Side-chain swaps in a nanobody against a bacterial DUF2493 protein

The surface that this nanobody covered on its target, a bacterial DUF2493 domain-containing protein, was mostly helical, with neighboring strand and loop residues completing the patch. It offered a mixture of aromatic, aliphatic, polar and charged side chains. All structures and binding effects described here were computed, and none was measured.

Target sequence: MRTIVAGSRTINDPEIISEAIRQSGFQITELVSGGARGVDRLGEAWARRNGVPIRVFRADWKRYGRGAGVLRNTQMAEYADALVAVWDGESRGTLDMIQKARKLGLKVFVFRVEGEL

Starting nanobody sequence: EVQLVESGGGVVQPGGSLRLSCAASGFTLRRYPMAWYRQAAGIERELIASIYTRGTTFYVDSVKGRFTISRDNSENTMYLQMNSLRAEDTGLYYCARFDLITLSKDYWGQGTLVTVSS

Modelled complex:
């Protein structure tokens, strides 16, 4: 499955991403990333270590302004088959990604973590 | 041959409504993401709304809640319902087909003029 790995920008532990992917049970054929710091970047690193192709959808804030993140999440949900979300329970960008994926019938796994502040 | 033909533009008072149409030929509209762009005089074309192949919609903040993008796959036509029109909505309205991955617009219509007169 083409699988989005998305989550909170505050999560920096690569072992959390590895464990979330393992618990999902998803067979990842292509990692789909939003290119943000935190979970997105850690997911890309996981894919490189595991020889999995990466597709990055970057938000273009200059061109699309405040809606750029929502547009990027829309592209990913329309492209992918599944989502692994690593979520602190607070990130609105991660919630948006989860809601879009569920609305379009993607396979969704949410790995809930406590925020690190 | 891929063609997009806009219609439904006209003159309307502030607070009024218009419905724009984009008739597609040479491809199946439901298989491609589609968008509406607006061009005011002296300004670059700006995205205002998109509809994706799975039915996801996107709106820029300036039209959100006032405009609704939709499509009728049986008529191979996309629509833009414009409500609560304002003077700043005046411009040429274009429909476009785009690529989901790159967001590149590979086909455009000729445009339909919307004038909101005070």
């Amino acid at each position: 499955m083409r699988t989005i790995v998305a989550g909170s920008r505050t999560i920096n532990d690569p072992e959390i991403i590895s464990e979330a992917i393992r618990q999902s049970g998803f067979q990842i054929t292509e990692l789909v990333s939003g290119g943000a710091r935190g979970v997105d970047r850690l997911g890309e690193a996981w894919a490189r270590r595991n020889g999995v192709p990466i597709r990055v959808f970057r938000a273009d804030w200059k061109r699309y302004g405040r809606g750029a993140g929502v547009l990027r999440n829309t592209q990913m949900a329309e492209y992918a088959d599944a989502l692994v979300a690593v979520w602190d329970g607070e990130s609105r960008g991660t919630l948006d990604m989860i809601q879009k994926a569920r609305k379009l019938g993607l396979k969704v796994f949410v790995f809930r973590v406590e925020g690190e502040l | 041959e891929v063609q997009l033909v806009e219609s439904g533009g006209g003159v309307v008072q502030p607070g009024g409504s218009l419905r724009l149409s984009c008739a597609a030929s040479g491809f199946t509209l439901r298989r491609y993401p589609m968008a509406w762009y607006r061009q005011a005089a002296g300004i670059e074309r700006e995205l205002i709304a998109s509809i994706y192949t799975r039915g996801t919609t996107f709106y820029v903040d300036s039209v959100k809640g006032r405009f609704t993008i939709s499509r009728d796959n049986s008529e191979n036509t996309m629509y833009l319902q414009m409500n609560s029109l304002r003077a700043e909505d005046t411009g040429l309205y274009y429909c476009a087909r785009f690529d989901l991955i790159t967001l590149s617009k590979d086909y455009w219509g000729q445009g339909t003029l919307v004038t909101v007169s005070s």

Residues were numbered sequentially along each chain, without an antibody numbering scheme. In the starting model, the binder's CDR2 loop lay around target Thr74 and Glu78, its CDR3 loop reached across target Gln75 and Tyr79 to the strand residues Arg55 and Phe57, and its framework Leu47 touched target Tyr64. Each step made one swap in the parent sequence, meaning the best binder design up to that point.

The first step put glutamate in place of Ile101 in CDR3, and the variant ranked about level with the parent sequence. Isoleucine had rested against target Arg55, Phe57 and Tyr79, with a backbone hydrogen bond to Gln75. Glutamate traded these for a backbone hydrogen bond to target Arg55. Nearby, binder Tyr52 gained contact with target Gln75, binder Leu103 shifted from target Gln75 to Phe57, and binder Thr53 and Leu100 lost hydrogen bonds. Gains and losses may have balanced, and isoleucine was kept.

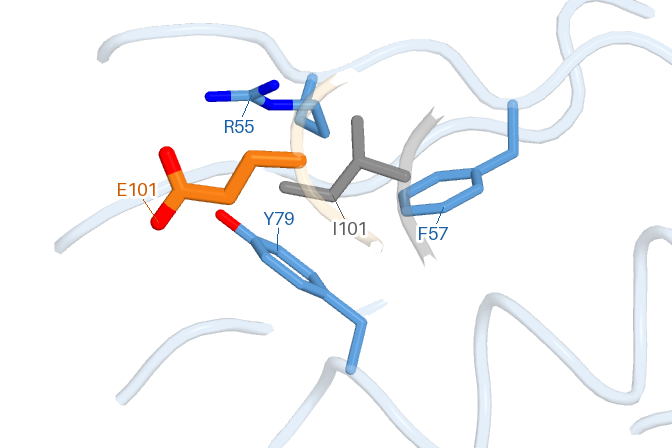
Glutamate in place of binder Ile101 is shown near target Arg55, Phe57 and Tyr79, with the old side chain gray, the new one orange and target residues blue. Dashes in these pictures mark polar contacts in a single prediction; the text goes by what most predictions agree on, which may be fewer bonds.

With valine in place of Arg54 in CDR2, the nanobody was predicted to bind far more weakly. Arginine had hydrogen-bonded to the backbone of target Ala77 and Ala80, lain against Glu78 and Leu104, and bonded to Glu78 through its own backbone. The variant could not be placed reliably on the target. Valine has no side-chain hydrogen-bond donor, a loss that probably outweighed removing a positive charge near target Arg2.

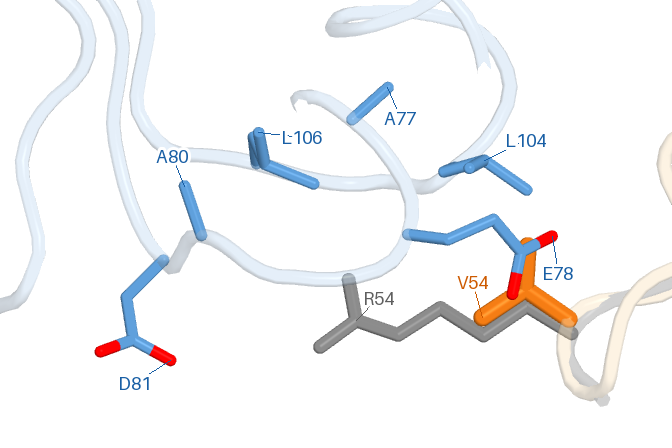
Valine in place of binder Arg54 is overlaid on the parent pose near target Ala77, Glu78, Ala80 and Leu104.

Histidine in place of Arg54 ranked far worse than the parent sequence. No dependable binding arrangement emerged. Histidine can donate hydrogen bonds, but its short, rigid side chain presumably could not reach the target backbone as arginine had.

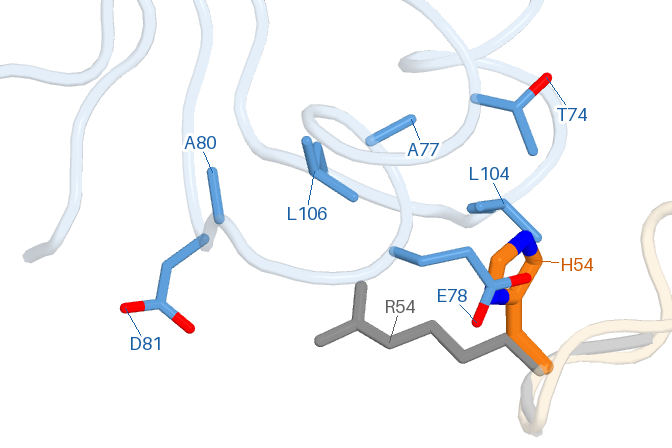
Histidine in place of binder Arg54 is overlaid on the parent pose beside target Ala77, Glu78, Ala80 and Leu104.

Proline in place of Leu103 in CDR3 was computed to be strongly unfavorable. Leucine had touched target Tyr64 and Gln75, whereas the variant's position on the target was uncertain. Proline has less reach and restricts the backbone, so it may have both removed that packing and distorted the loop.

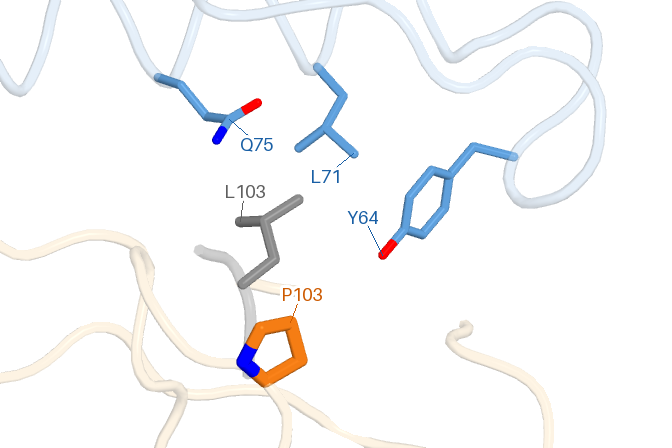
Proline in place of binder Leu103 is laid onto the parent pose near target Tyr64, Leu71 and Gln75.

The next step put serine in place of Thr56 in CDR2, and this design was predicted to bind much more tightly. Serine preserved threonine's packing and its side-chain and backbone hydrogen bonds with target Glu78, while giving up contact with Thr74. Binder Arg54 gained a hydrogen bond to the backbone of target Leu104 and no longer sat near target Arg2, although the bonds from binder Thr53 to target Glu78 and from binder Ile101 to target Gln75 were lost. Dropping a methyl group while keeping the hydroxyl may have let the loop settle more comfortably. The Ser56 design became the parent sequence.

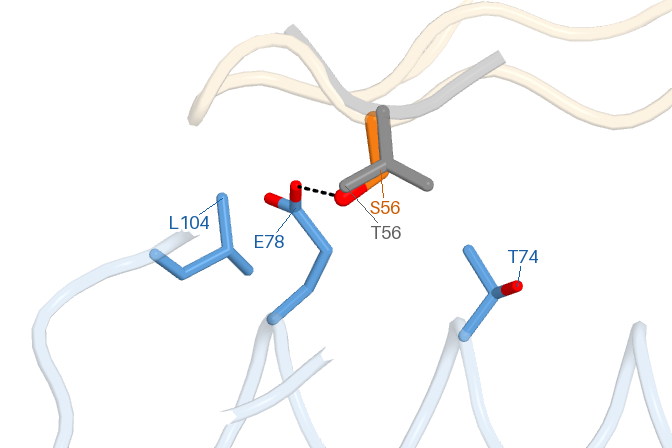
Serine in place of binder Thr56 is shown with target Thr74, Glu78 and Leu104.

Threonine in place of Leu100 in CDR3 was expected to give a weaker binder. Leucine had fitted against target Gln75, Glu78 and Tyr79 and made a backbone hydrogen bond to Gln75, but threonine held no lasting contact. Binder Ile101 also lost its packing with target Arg55 and Phe57, and binder Arg54 lost its bond to target Leu104 and was again near Arg2. New contacts between binder Tyr52 and target Gln75 apparently did not compensate, suggesting that the larger nonpolar leucine helped seat CDR3.

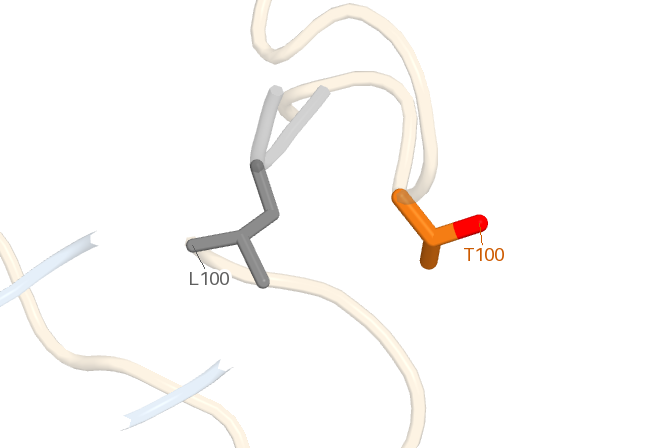
Threonine in place of binder Leu100 is shown with the old binder laid onto the new pose and no target residue near enough to draw.

Methionine in place of Tyr52 in CDR2 ranked far worse. The tyrosine had lain against target Thr74 and Glu78, and without it the complex could not be modelled with confidence. A flexible chain was probably a poor substitute for a flat ring against this helix.

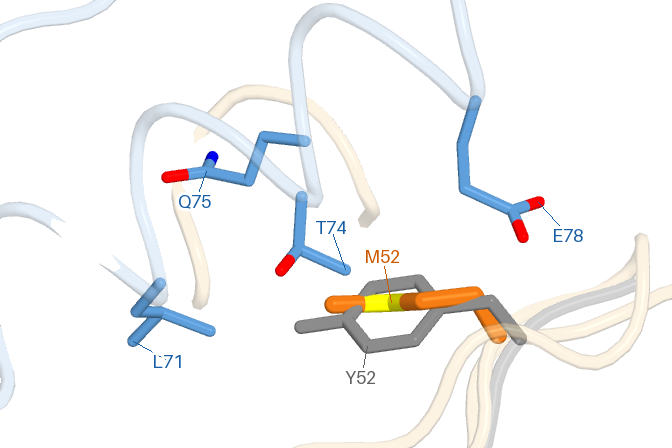
Methionine in place of binder Tyr52 is shown beside target Leu71, Thr74, Gln75 and Glu78.

A design with proline in place of Arg54 was expected to be a much weaker binder. In the parent sequence, arginine now bonded to the backbone of target Ala77, Ala80 and Leu104. The variant had no well-defined placement. Proline lacks both side-chain donors and a backbone NH, so it may also have broken the backbone bond to target Glu78.

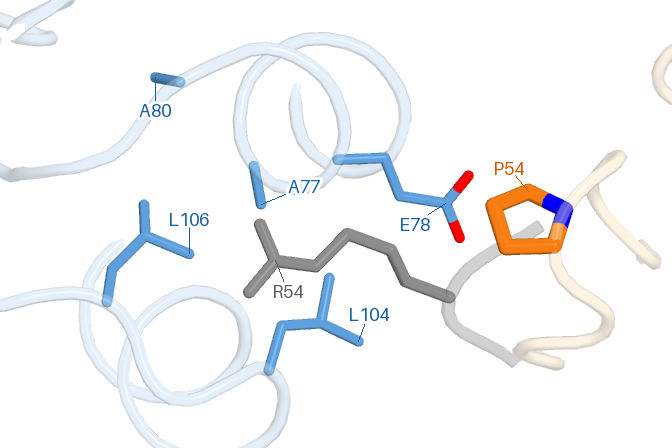
Proline in place of binder Arg54 is shown near target Ala77, Glu78, Ala80 and Leu104.

Glutamine in place of Arg54 was computed to be highly unfavorable. It yielded no trustworthy model of the complex, even though glutamine is flexible and polar. Together with valine, histidine and proline, this suggested that the site depended on arginine's length and its guanidinium group, which can engage several backbone carbonyls at once.

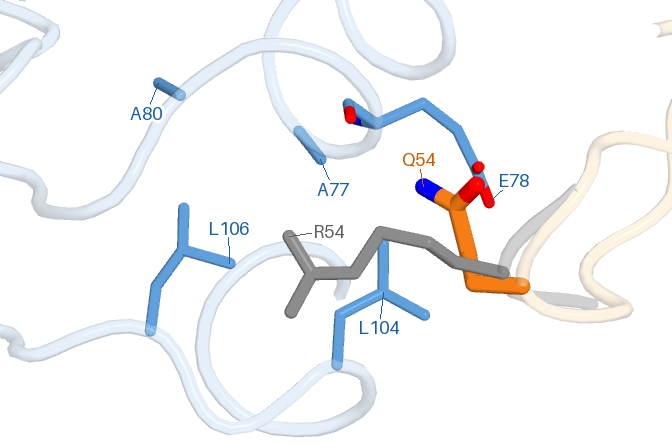
Glutamine in place of binder Arg54 is laid onto the parent pose near target Ala77, Glu78, Ala80 and Leu104.

With glutamate in place of Phe58 in CDR2, the nanobody was predicted to bind far more weakly. In the parent sequence, the ring covered target Gly67, Val70 and Leu71, while the variant found no convincing fit. Glycine leaves room on a helix for a ring to lie close, and a carboxylate would probably be costly to bury on that nonpolar patch.

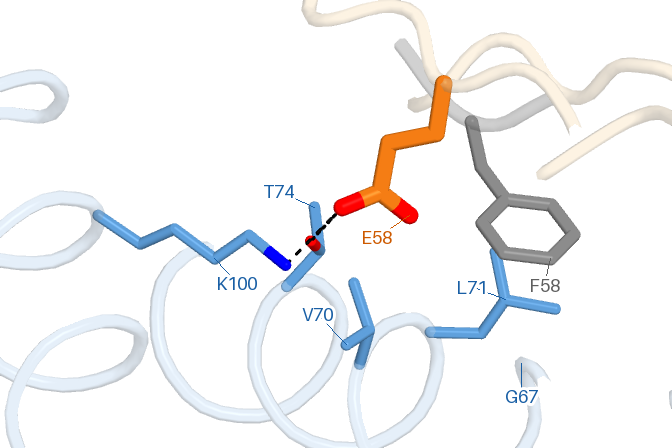
Glutamate in place of binder Phe58 is shown with target Gly67, Val70, Leu71, Thr74 and Lys100.

Valine in place of Ser56 ranked far worse. Serine had hydrogen-bonded to target Glu78, and the variant's contacts could not be established. Valine is close in shape to the threonine that had occupied this position, which pointed to the missing hydroxyl as a likely cause, perhaps compounded by branching.

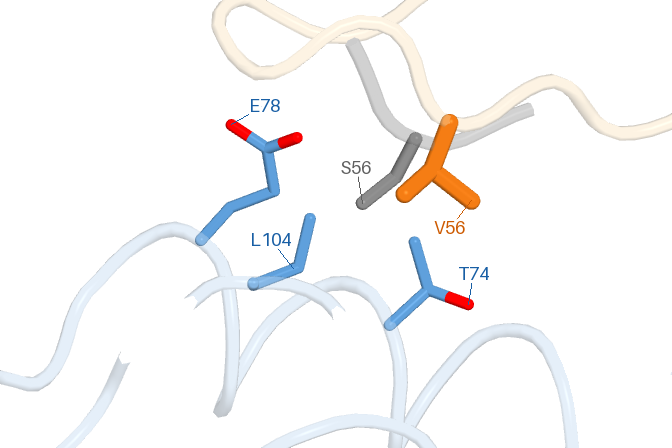
Valine in place of binder Ser56 is shown beside target Thr74, Glu78 and Leu104.

Aspartate in place of Phe58 was expected to make a much weaker binder. No reliable interface replaced the ring's contacts with target Gly67, Val70 and Leu71. Like glutamate, aspartate presumably removed nonpolar cover and added a charge that the patch could not satisfy.

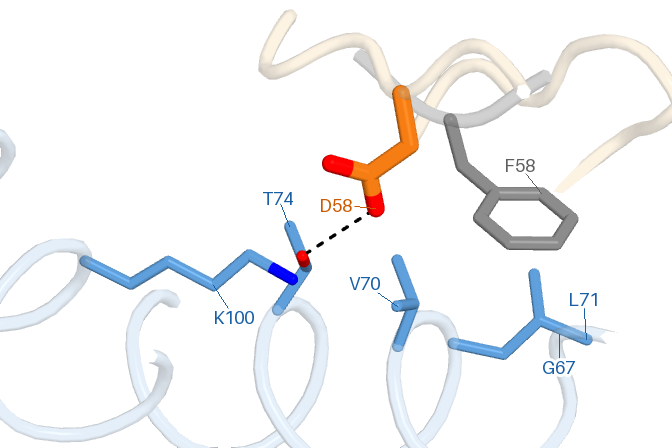
Aspartate in place of binder Phe58 is shown near target Gly67, Val70, Leu71, Thr74 and Lys100.

Asparagine in place of Tyr52 was computed to be strongly unfavorable. The binding geometry was left unresolved. A small polar amide probably could not reproduce the ring's broad contact with target Thr74 and Glu78, a reading consistent with the methionine result.

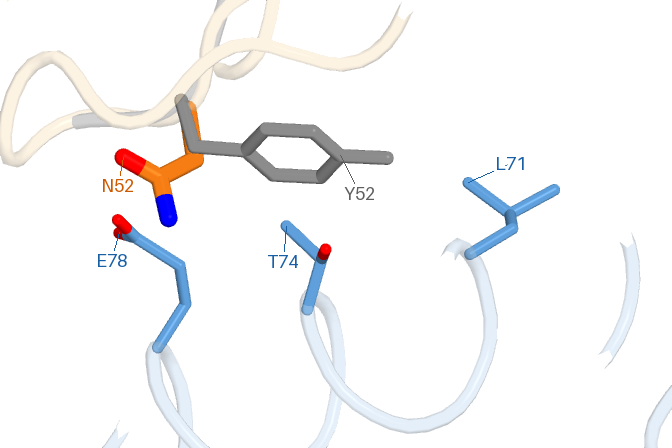
Asparagine in place of binder Tyr52 is overlaid on the parent pose near target Leu71, Thr74 and Glu78.

Another step put tyrosine in place of Ser56, and the design was predicted to bind far more weakly. It did not settle into a credible complex. Tyrosine has a hydroxyl, but carries it at the end of a bulky ring, probably too far out to repeat serine's close hydrogen bond with target Glu78.

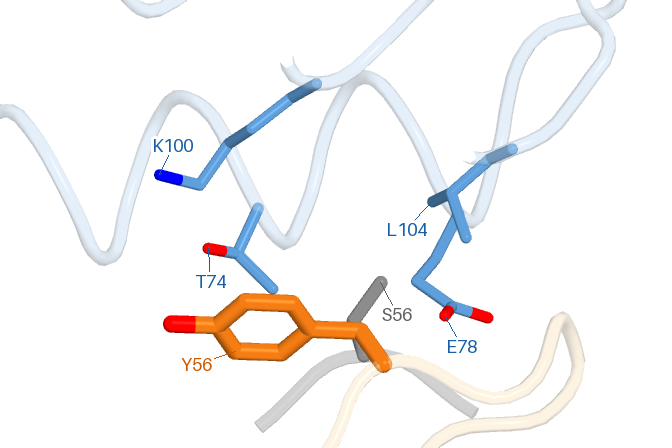
Tyrosine in place of binder Ser56 is shown with target Thr74, Glu78, Lys100 and Leu104.

Phenylalanine in place of Ile101 ranked worse. It retained isoleucine's contacts with target Arg55, Phe57 and Tyr79 and added a backbone hydrogen bond to Gln75. Binder Thr53 also gained a backbone bond to target Glu78, and binder Leu103 gained packing against target Tyr64 and Leu71. These contacts did not explain the lower rank.

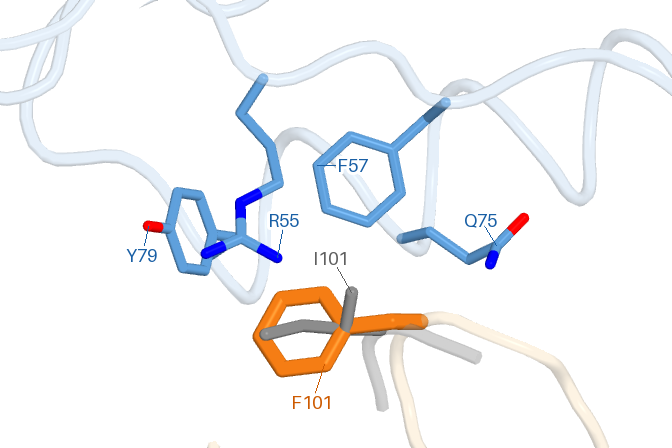
Phenylalanine in place of binder Ile101 is shown among target Arg55, Phe57, Gln75 and Tyr79.

With phenylalanine in place of Tyr52, the design was expected to be a stronger binder. The ring stayed against target Thr74 and Glu78 and now also touched Leu71. Backbone hydrogen bonds formed from binder Thr53 to target Glu78 and from binder Ile101 to target Gln75, and binder Leu103 gained contact with target Tyr64. The position seemed to need an aromatic ring, which may have fitted the partly nonpolar surface better without a hydroxyl. Phe52 joined Ser56 in the parent sequence.

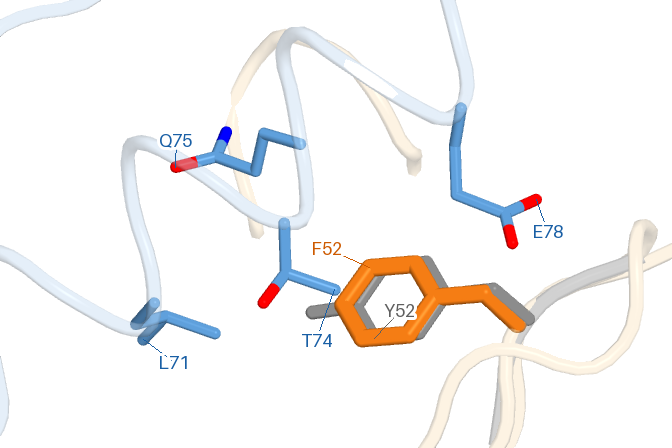
Phenylalanine in place of binder Tyr52 is shown beside target Leu71, Thr74, Gln75 and Glu78.

Valine in place of Ile101 was computed to be roughly neutral. It kept the packing with target Arg55, Phe57 and Tyr79 and the backbone bond to Gln75, so isoleucine's extra carbon seemed to add little. The parent sequence retained Ile101.

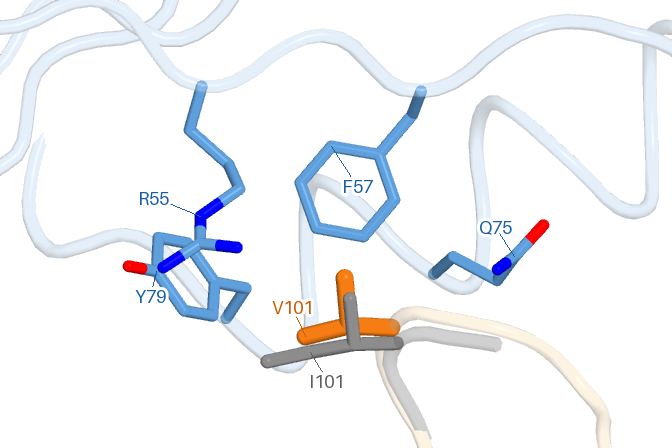
Valine in place of binder Ile101 is shown with target Arg55, Phe57, Gln75 and Tyr79.

The nanobody with tryptophan in place of Ile101 was predicted to bind much more weakly. Of isoleucine's contacts, only that with target Arg55 survived, while packing with Phe57 and Tyr79 and the bond to Gln75 disappeared. Alongside valine and phenylalanine, this suggested a site with limited room for large rings.

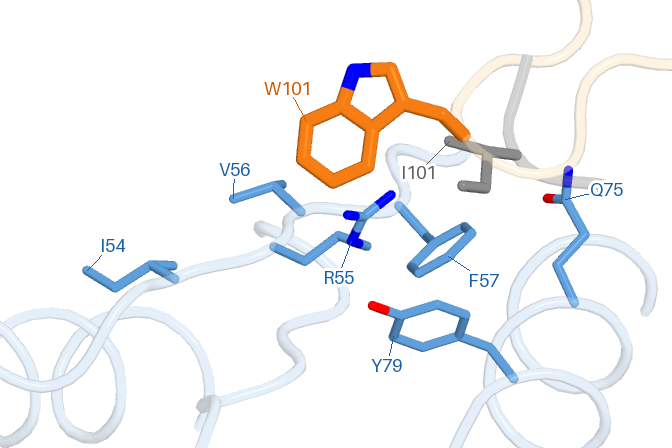
Tryptophan in place of binder Ile101 is shown near target Arg55, Phe57, Gln75 and Tyr79.

Valine in place of Lys105 in CDR3 ranked better. Lysine had held its positive charge close to target Arg63, whereas valine made no persistent contact with the target. The gain probably came from relieving that repulsion, and the swap was carried forward.

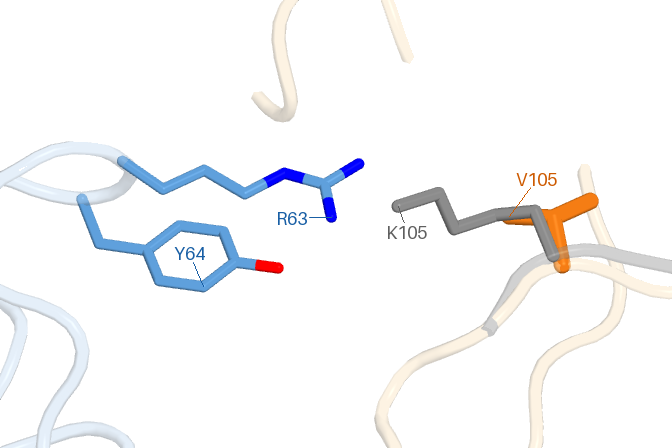
Valine in place of binder Lys105 is shown near target Arg63 and Tyr64.

The best design overall carried phenylalanine in place of Tyr52, serine in place of Thr56 and valine in place of Lys105. It ranked far better than the start, and its interface was modelled with confidence. Beyond the loops, binder Leu47 still touched target Tyr64, and binder Asp61 formed a salt bridge with target Arg66, though no swap tested either contact.

Final nanobody sequence: EVQLVESGGGVVQPGGSLRLSCAASGFTLRRYPMAWYRQAAGIERELIASIFTRGSTFYVDSVKGRFTISRDNSENTMYLQMNSLRAEDTGLYYCARFDLITLSVDYWGQGTLVTVSS

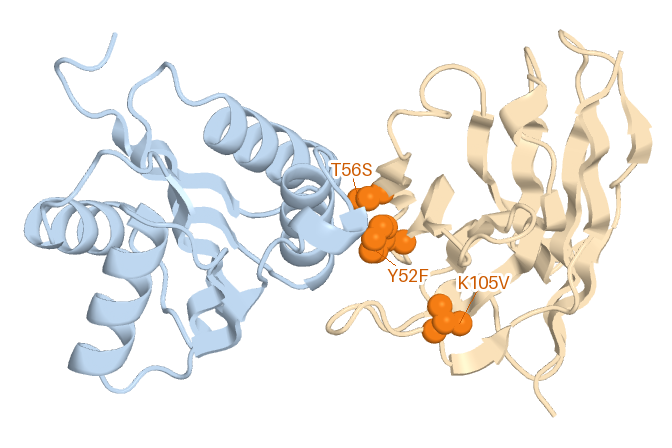
The whole final complex is shown with the target pale blue, the binder pale orange and the side chains that differ from the start as orange spheres.

Against this target, the predictions favored a CDR2 that surrounded target Glu78 with hydrogen bonds and covered the adjoining helix with aromatic rings. On the binder, that meant arginine at 54 to reach the target backbone, a small hydroxyl-bearing serine at 56, and phenylalanine at both 52 and 58. In CDR3, they favored aliphatic side chains around target Gln75: leucine at 100 and 103, and isoleucine or valine at 101 against target Arg55, Phe57 and Tyr79, although glutamate at 101 was tolerated in the starting design. Uncharged valine was preferred to lysine at binder position 105, near target Arg63. The binder changes they disfavored were every tested replacement of Arg54, nonaromatic residues at 52, bulk or loss of the hydroxyl at 56, acids at 58, threonine at 100, large rings at 101 and proline at 103.